The starting design is an antibody Fv whose heavy and light variable domains sit together against a stretch of SACOL2570, a putative bacterial acetyltransferase. The binding verdicts here, like the structures behind them, come from computation and are untested at the bench.

Target sequence: MYLLAYIREYAWVGAGATILPGVCIGRHAIVGAGSVVTKDVPDYAVAVGNPAKVIKMLDKEKFQED

Starting design: VH: EVQLVESGGGVVQPGGSLRLSCAVSGFTVSDYDMHWVRQAPGKGLDWVSLISSGGDRTYYADSVKGRFTISRDSSKNSLYLQMNSLRTEDTALYYCAKENFDEYEERDEDSIIWGQGTMVTVSS VL: DIQMTQSPSSLSASVGDRVTITCRASQSVIELLNWYQQKPGKAPKLLIYVADILDSGVPSRFSGSGSGTDFTLTISSLQPEDFATYYCQQFFSNARTFGPGTKVDIK

Computed backbone of the complex, before any changes:
Amino acid sequence: MYLLAYIREYAWVGAGATILPGVCIGRHAIVGAGSVVTKDVPDYAVAVGNPAKVIKMLDKEKFQED
Amino acid sequence: EVQLVESGGGVVQPGGSLRLSCAVSGFTVSDYDMHWVRQAPGKGLDWVSLISSGGDRTYYADSVKGRFTISRDSSKNSLYLQMNSLRTEDTALYYCAKENFDEYEERDEDSIIWGQGTMVTVSS
Amino acid sequence: DIQMTQSPSSLSASVGDRVTITCRASQSVIELLNWYQQKPGKAPKLLIYVADILDSGVPSRFSGSGSGTDFTLTISSLQPEDFATYYCQQFFSNARTFGPGTKVDIK
């Protein structure tokens, strides 16, 4: 079974990161360079490593422009 | 207890080679991102190289690309830096470091753990 | 690669002072910025990662802020053990560039 990876609005995916099929990268999430993402990354989360772990949640109020 | 012990430093002439070692204990070297960072006497920190956990991806500072090679040997639980074509500007104390950021809300260890360094002097 | 600068390069301060150190990246690093402390003859110690998270055991008088290109490390009330050199480091790219350092000396 083939699954797509989804990268939501304003997400950043660092150079050399690998996102496995079926994974969703949330709005305003950050994936660190060289990370291997095996599970969904929540909105506003910073994930790094192999396997990637959420190491910080961003302040949602800093991003309310629209 | 986690320890990182660098060795293999010394005095060499320009154009020479050295191999640095970092013996680790308290963890498996291949489970974590491992770094080399150097510091010339009286100067700032200068990132040298990274080898990724599990995947053996390697990255180098532009100043050392093509001359230095980072590697590890899980059977000896050690990290290495092969330094070729050494230059006087490579003179520095060389640290190895372990990187592991804890998951959100589970922080109970230092995220970066360093050795004490090994000195490399390149002079004619 | 990404160039990092720090200001000031050195400063003198008294115990109890509020100290502010700035770091600027040549391009946006989002929030992927660390701060390190180094005392003479010792290995560096991570203080803050991802702009504003205190590492384990770091006193609450240390704080970080900023995003994009401009970042600040603040010590709210300087203690005797805080006299050291402070470095920023970006980890936005795989080439993990350090800033040149800010030396904090006793006045």

Binder residues carry H: or L: for the heavy or light chain and are numbered sequentially, without an antibody numbering scheme. Unprefixed residues are the target's.

CDR-H3 and CDR-L2 meet the target strand running from K53 to M57. H:F101 and H:Y104 hydrogen-bond to it through their backbones and, with L:Y49 and L:V50, surround I55. L:E31 and L:D52 form salt bridges with K56. Elsewhere, CDR-L1 and CDR-L3 cover W12, I30 and A33, while CDR-H2 reaches G16, T18 and N50. This design begins as the current lead.

The first variant is L:N94F, in CDR-L3, and predicted binding is about the same. The asparagine rests against A33, and the phenylalanine spreads over A15, A33 and G34. These small loop residues may offer a ring too little to grip. The swap is not kept.

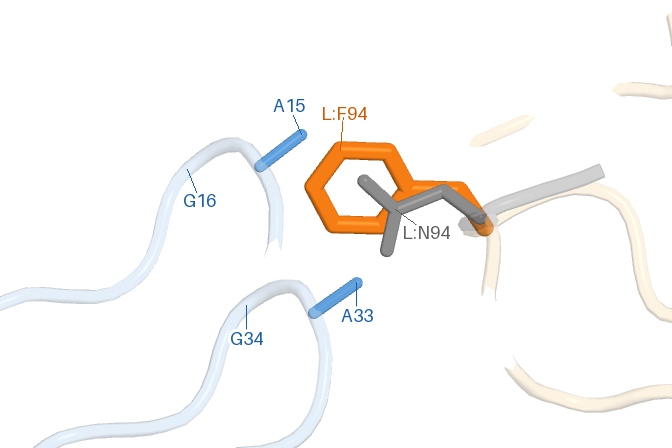
L:N94F beside A15, G16, A33 and G34, with the old side chain gray, the new one orange and target residues blue. Dashes in these pictures mark polar contacts in a single prediction; the text counts only contacts that most of the models share.

With H:G55L, in CDR-H2, modelled binding is on par with that of the current lead. The glycine only grazes N50, whereas the leucine reaches V36. L:E31 gains a salt bridge with K62, but H:E103 leaves K53. The changes may cancel, and the lead stands.

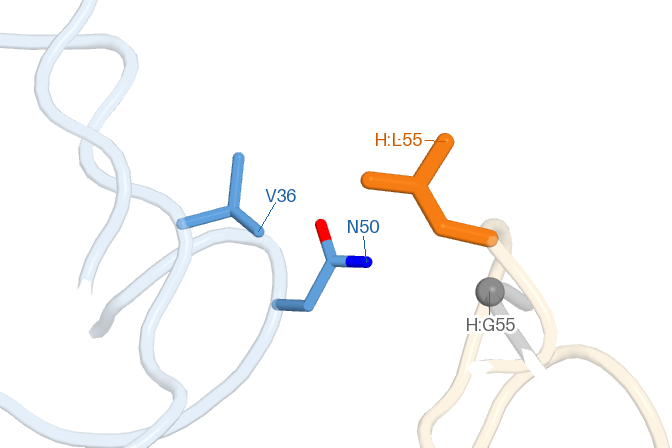
H:G55L with V36 and N50.

H:D102L, in CDR-H3, is predicted to be affinity-neutral. The aspartate brushes K53 and I55, and the leucine brushes V54 and I55, so neither is well engaged. Gains elsewhere, including L:F91 against I55, come with losses, including the hydrogen bond from H:N100 to K53. The swap is set aside.

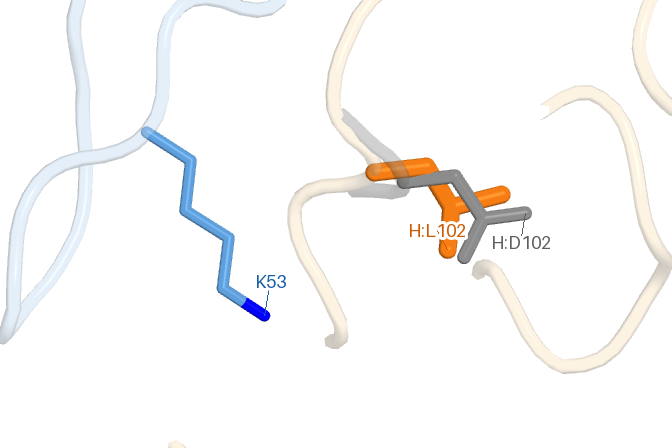
H:D102L with K53.

The variant combining H:R57S, L:E31F and L:V50E is computed to bind far less strongly than the current lead. No reliable pose emerges, so only the old contacts can guide us. H:R57 hydrogen-bonds to G16 and T18, L:E31 pairs with K56, and L:V50 nestles against V46, I55 and K56. Putting a charge in that largely nonpolar spot could be costly, as could losing the salt bridge, but the three swaps cannot be separated.

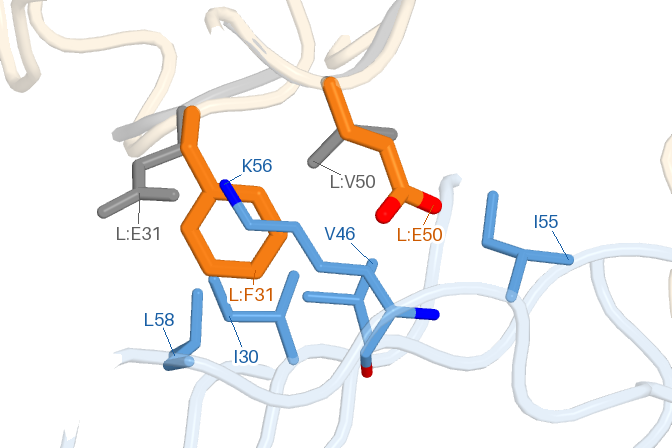
L:V50E and L:E31F laid onto the earlier pose, near I30, V46, I55, K56 and L58.

Predicted binding after H:F101L, in CDR-H3, is much weaker, and the model cannot place the binder with confidence. The phenylalanine lies against I55 while its backbone bonds to K53. Leucine is also hydrophobic and could make the same backbone bond, so the size and flat shape of the ring probably matter.

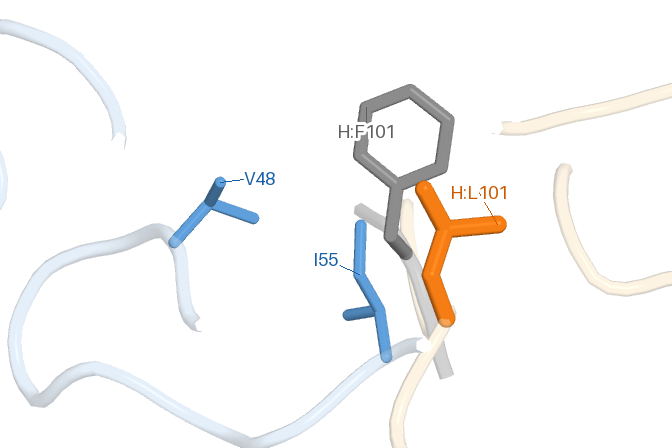
H:F101L with V48 and I55.

With H:S52R, H:Y104I and L:F92V together, modelled binding is far better than that of the current lead. In CDR-H2, H:S52 has no lasting contact, but the longer arginine reaches G34 and hydrogen-bonds to the backbone of A33. H:I104 keeps the tyrosine's backbone bond to V54 and its contacts with V54 and I55, exchanging M57 for K56. L:V92 touches W12, as the phenylalanine does. H:R57 also trades T18 for G34.

Arginine suits exposed backbone carbonyls, and isoleucine suits an extended strand. Either could help, but no swap can be credited alone. All three carry forward in the new lead.

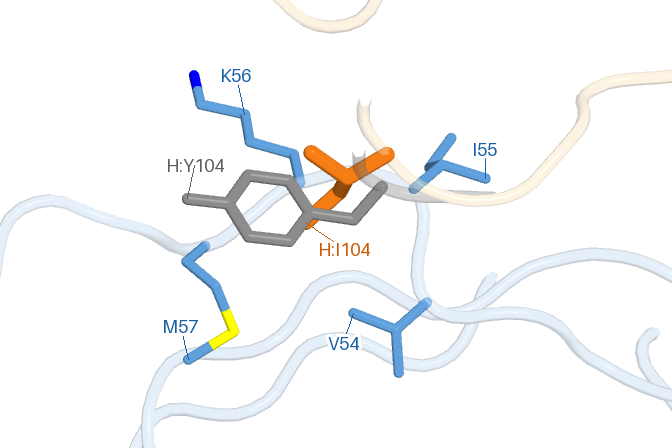
H:Y104I with V54, I55, K56 and M57.

L:Y49D, a framework swap, is predicted to reduce affinity sharply. The tyrosine leans on I55, while the short, charged aspartate finds no stable partner. L:V50 also loses V46, and H:R57 loses its bond to G16. The likely lesson is that I55 needs nonpolar cover, even from outside the CDRs.

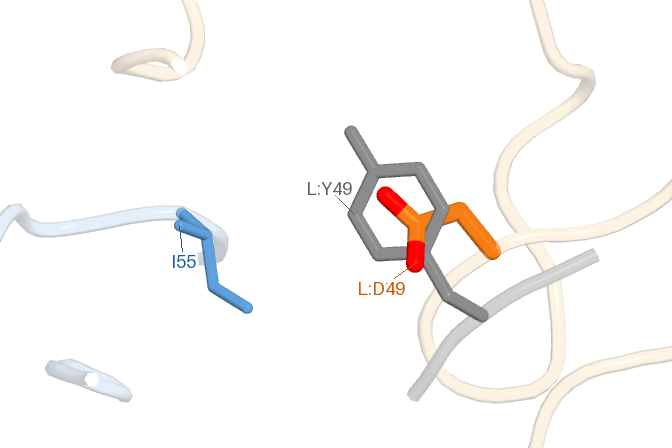
L:Y49D with I55.

The L:I30L variant, in CDR-L1, is computed to bind more strongly than the current lead. Both side chains contact the target's W12 and I30, so the partners do not explain the gain. Leucine branches farther from the backbone and may simply fit this hydrophobic patch better. This variant becomes the lead.

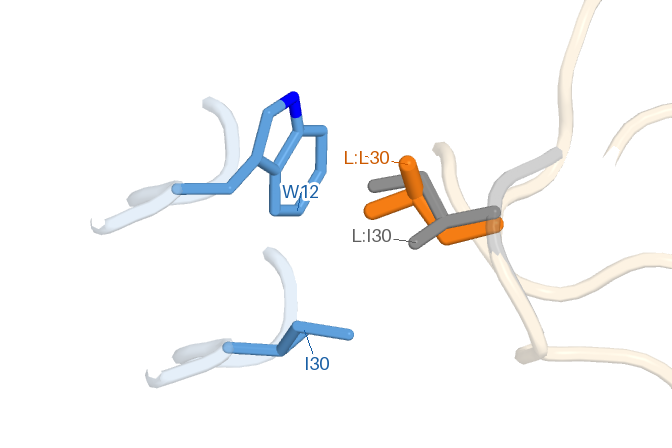
L:I30L with the target's W12 and I30.

Predicted binding after H:I104P is weaker. The isoleucine bonds to V54 backbone to backbone and lies along V54, I55 and K56, whereas the proline holds none of these. Neighboring contacts with K53 and V48 also go. Proline has no amide hydrogen and restricts the backbone, which plausibly spoils pairing with the strand. The lead keeps isoleucine.

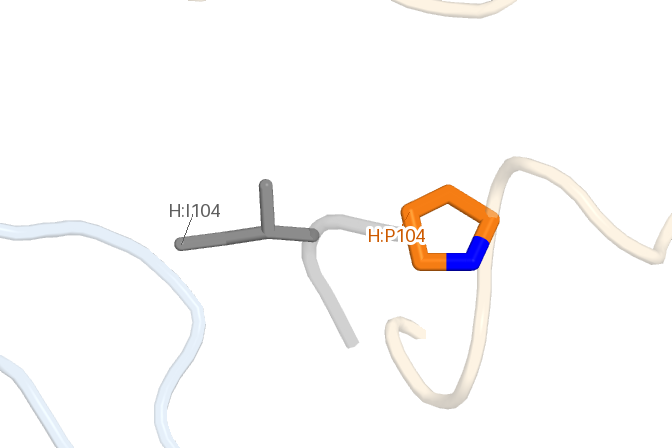
H:I104P, with the old binder laid onto the new pose and no target residue near enough to draw.

With H:E103Y, modelled binding is far worse than that of the current lead. The glutamate lies against K53, but the tyrosine only skims I55. H:N100 loses its bond to K53, H:F101 leaves V48, and H:I104 loses its bond to V54. A bulky ring replacing an acid beside the lysine seems to dislodge much of CDR-H3.

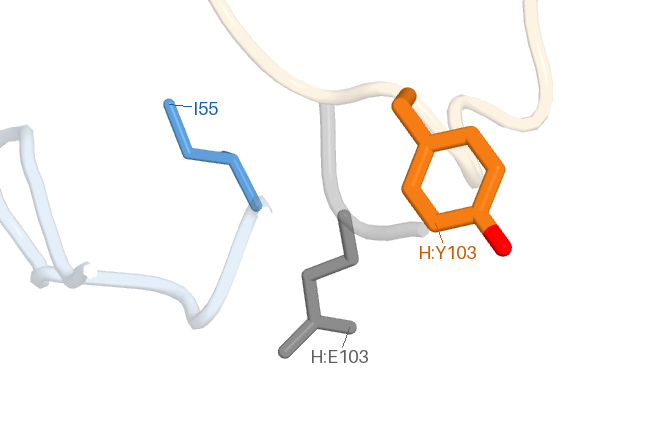
H:E103Y beside I55, with the old binder laid onto the new pose.

H:R57T, in CDR-H2, is expected to be affinity-neutral. The arginine hydrogen-bonds to the backbones of G16 and G34, and the threonine makes no persistent contact. Those bonds apparently add little net benefit, perhaps because water can replace them. The lead retains the arginine.

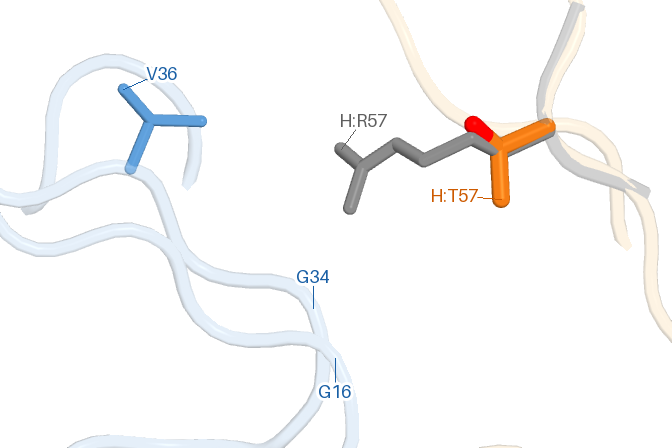
H:R57T with G16, G34 and V36.

The variant carrying H:D33N, H:D102P and H:E105D is computed to bind about as strongly as the current lead. Positions H:33 and H:105 stay out of steady contact. In this lead H:D102 has a salt bridge with K53, which proline exchanges for a glancing touch on I55. H:R52 gains a bond to G34 and H:I104 reaches M57, while L:Y49 slips off I55. The salt bridge looks dispensable, although the other shifts could mask a cost. None of the swaps is kept.

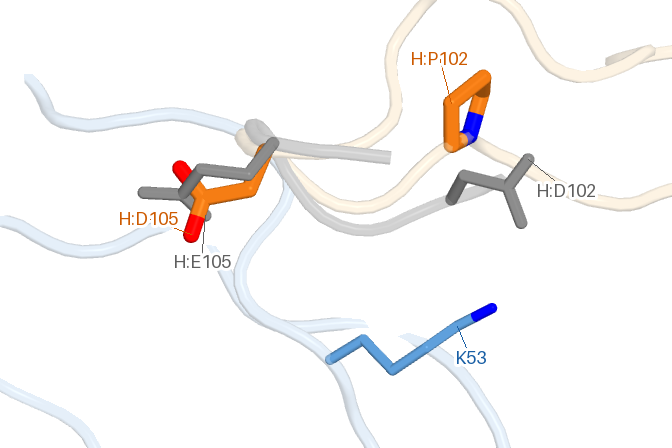
H:D102P and H:E105D with K53.

Predicted binding after H:R52Y, H:S53L and L:D52W is much weaker, with no trustworthy pose. The swaps replace the arginine bonded to A33, a serine at the fringe of N50, and an aspartate paired with K56. Lost polar contacts or added bulk could be responsible, and no single swap can be blamed.

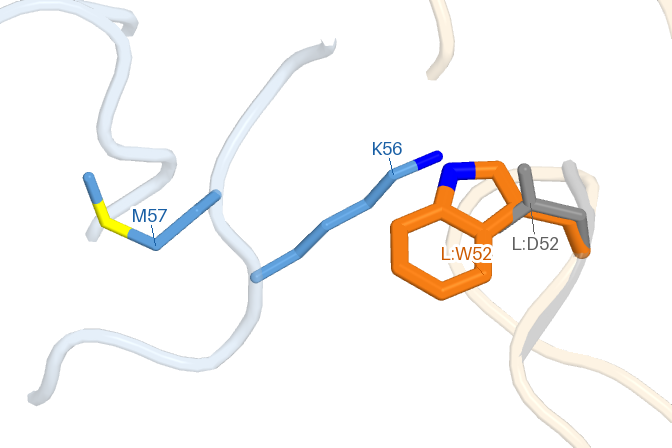
L:D52W laid onto the earlier pose, near K56 and M57.

With H:S53K, H:D102V and L:V92T, modelled binding is far worse than that of the current lead. The lysine gains a hydrogen bond to the backbone of N50, and the threonine still touches W12. However, the valine gives up the salt bridge with K53, and CDR-H3 loses the same contacts with K53, V48 and V54 as with H:E103Y. Other variants tolerate leucine or proline at H:102, so charge loss alone is an unlikely explanation. The cause remains unresolved.

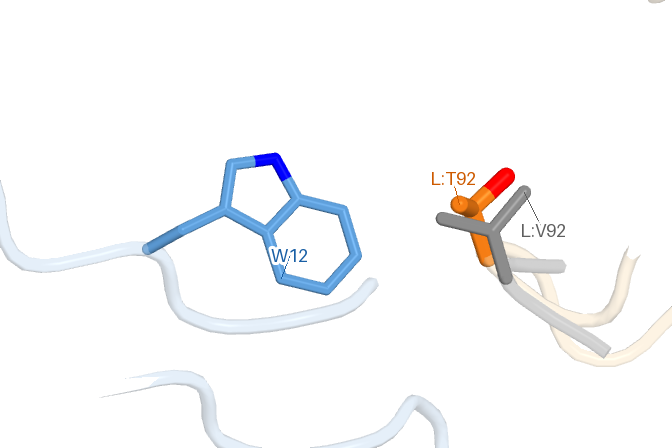
L:V92T with W12.

L:D52G, in CDR-L2, is predicted to reduce affinity. The aspartate forms a salt bridge with K56, which glycine hardly reaches. With other contacts unchanged, this charge pair appears to contribute, though glycine may also loosen the loop.

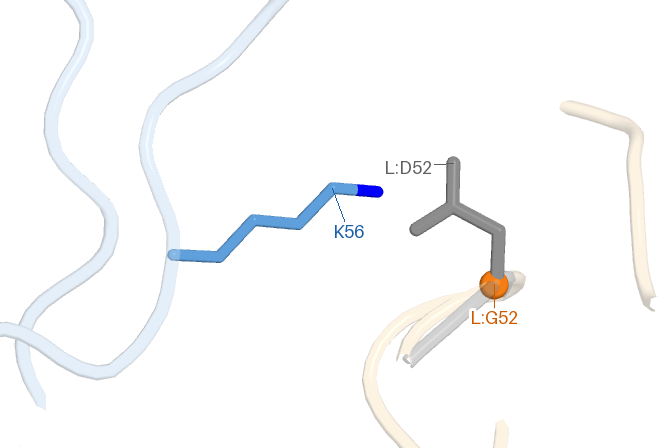
L:D52G with K56.

The L:L30F variant is computed to bind less strongly than the current lead. The ring still meets the target's W12 and I30, while the distant salt bridge from H:D102 to K53 disappears. Since leucine outperforms both isoleucine and phenylalanine, shape probably matters more than size here.

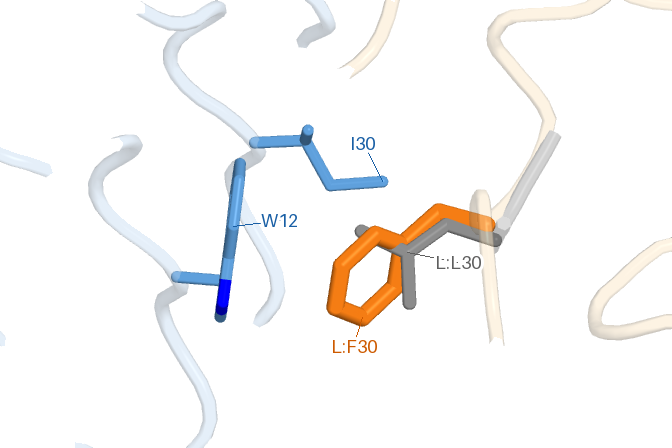
L:L30F with the target's W12 and I30.

The best design overall carries H:S52R, H:Y104I, L:F92V and L:I30L. It has a confidently modelled interface and is predicted to bind far better than the start.

Final design: VH: EVQLVESGGGVVQPGGSLRLSCAVSGFTVSDYDMHWVRQAPGKGLDWVSLIRSGGDRTYYADSVKGRFTISRDSSKNSLYLQMNSLRTEDTALYYCAKENFDEIEERDEDSIIWGQGTMVTVSS VL: DIQMTQSPSSLSASVGDRVTITCRASQSVLELLNWYQQKPGKAPKLLIYVADILDSGVPSRFSGSGSGTDFTLTISSLQPEDFATYYCQQFVSNARTFGPGTKVDIK

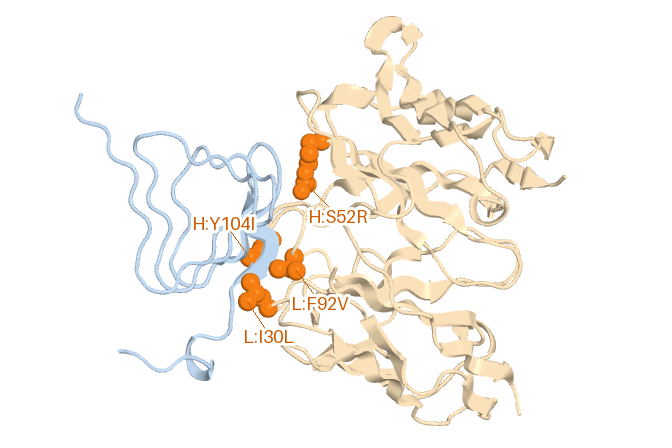
The final complex, with the target pale blue, the binder pale orange and side chains that differ from the start as orange spheres.

The predictions favor a binder built around the strand from K53 to M57. I55 wants nonpolar neighbors, with aromatic rings at H:101 and L:49, and L:V50 is probably best left alongside them. H:104 needs a backbone able to pair with V54, as isoleucine provides. The flanking lysines favor acids, at H:103 beside K53 and L:52 beside K56. The patch at W12 and I30 prefers leucine at L:30. Arginine at H:52 and valine at L:92 belong to the favored combination, though their separate worth is unknown.

Positions H:55, H:57 and L:94 look tolerant, and extra contacts at H:55 or L:94 bring no predicted gain. The changes to avoid are a smaller side chain at H:101, an acid at L:49, proline at H:104, a bulky ring at H:103 or L:30, and removal of the acid at L:52.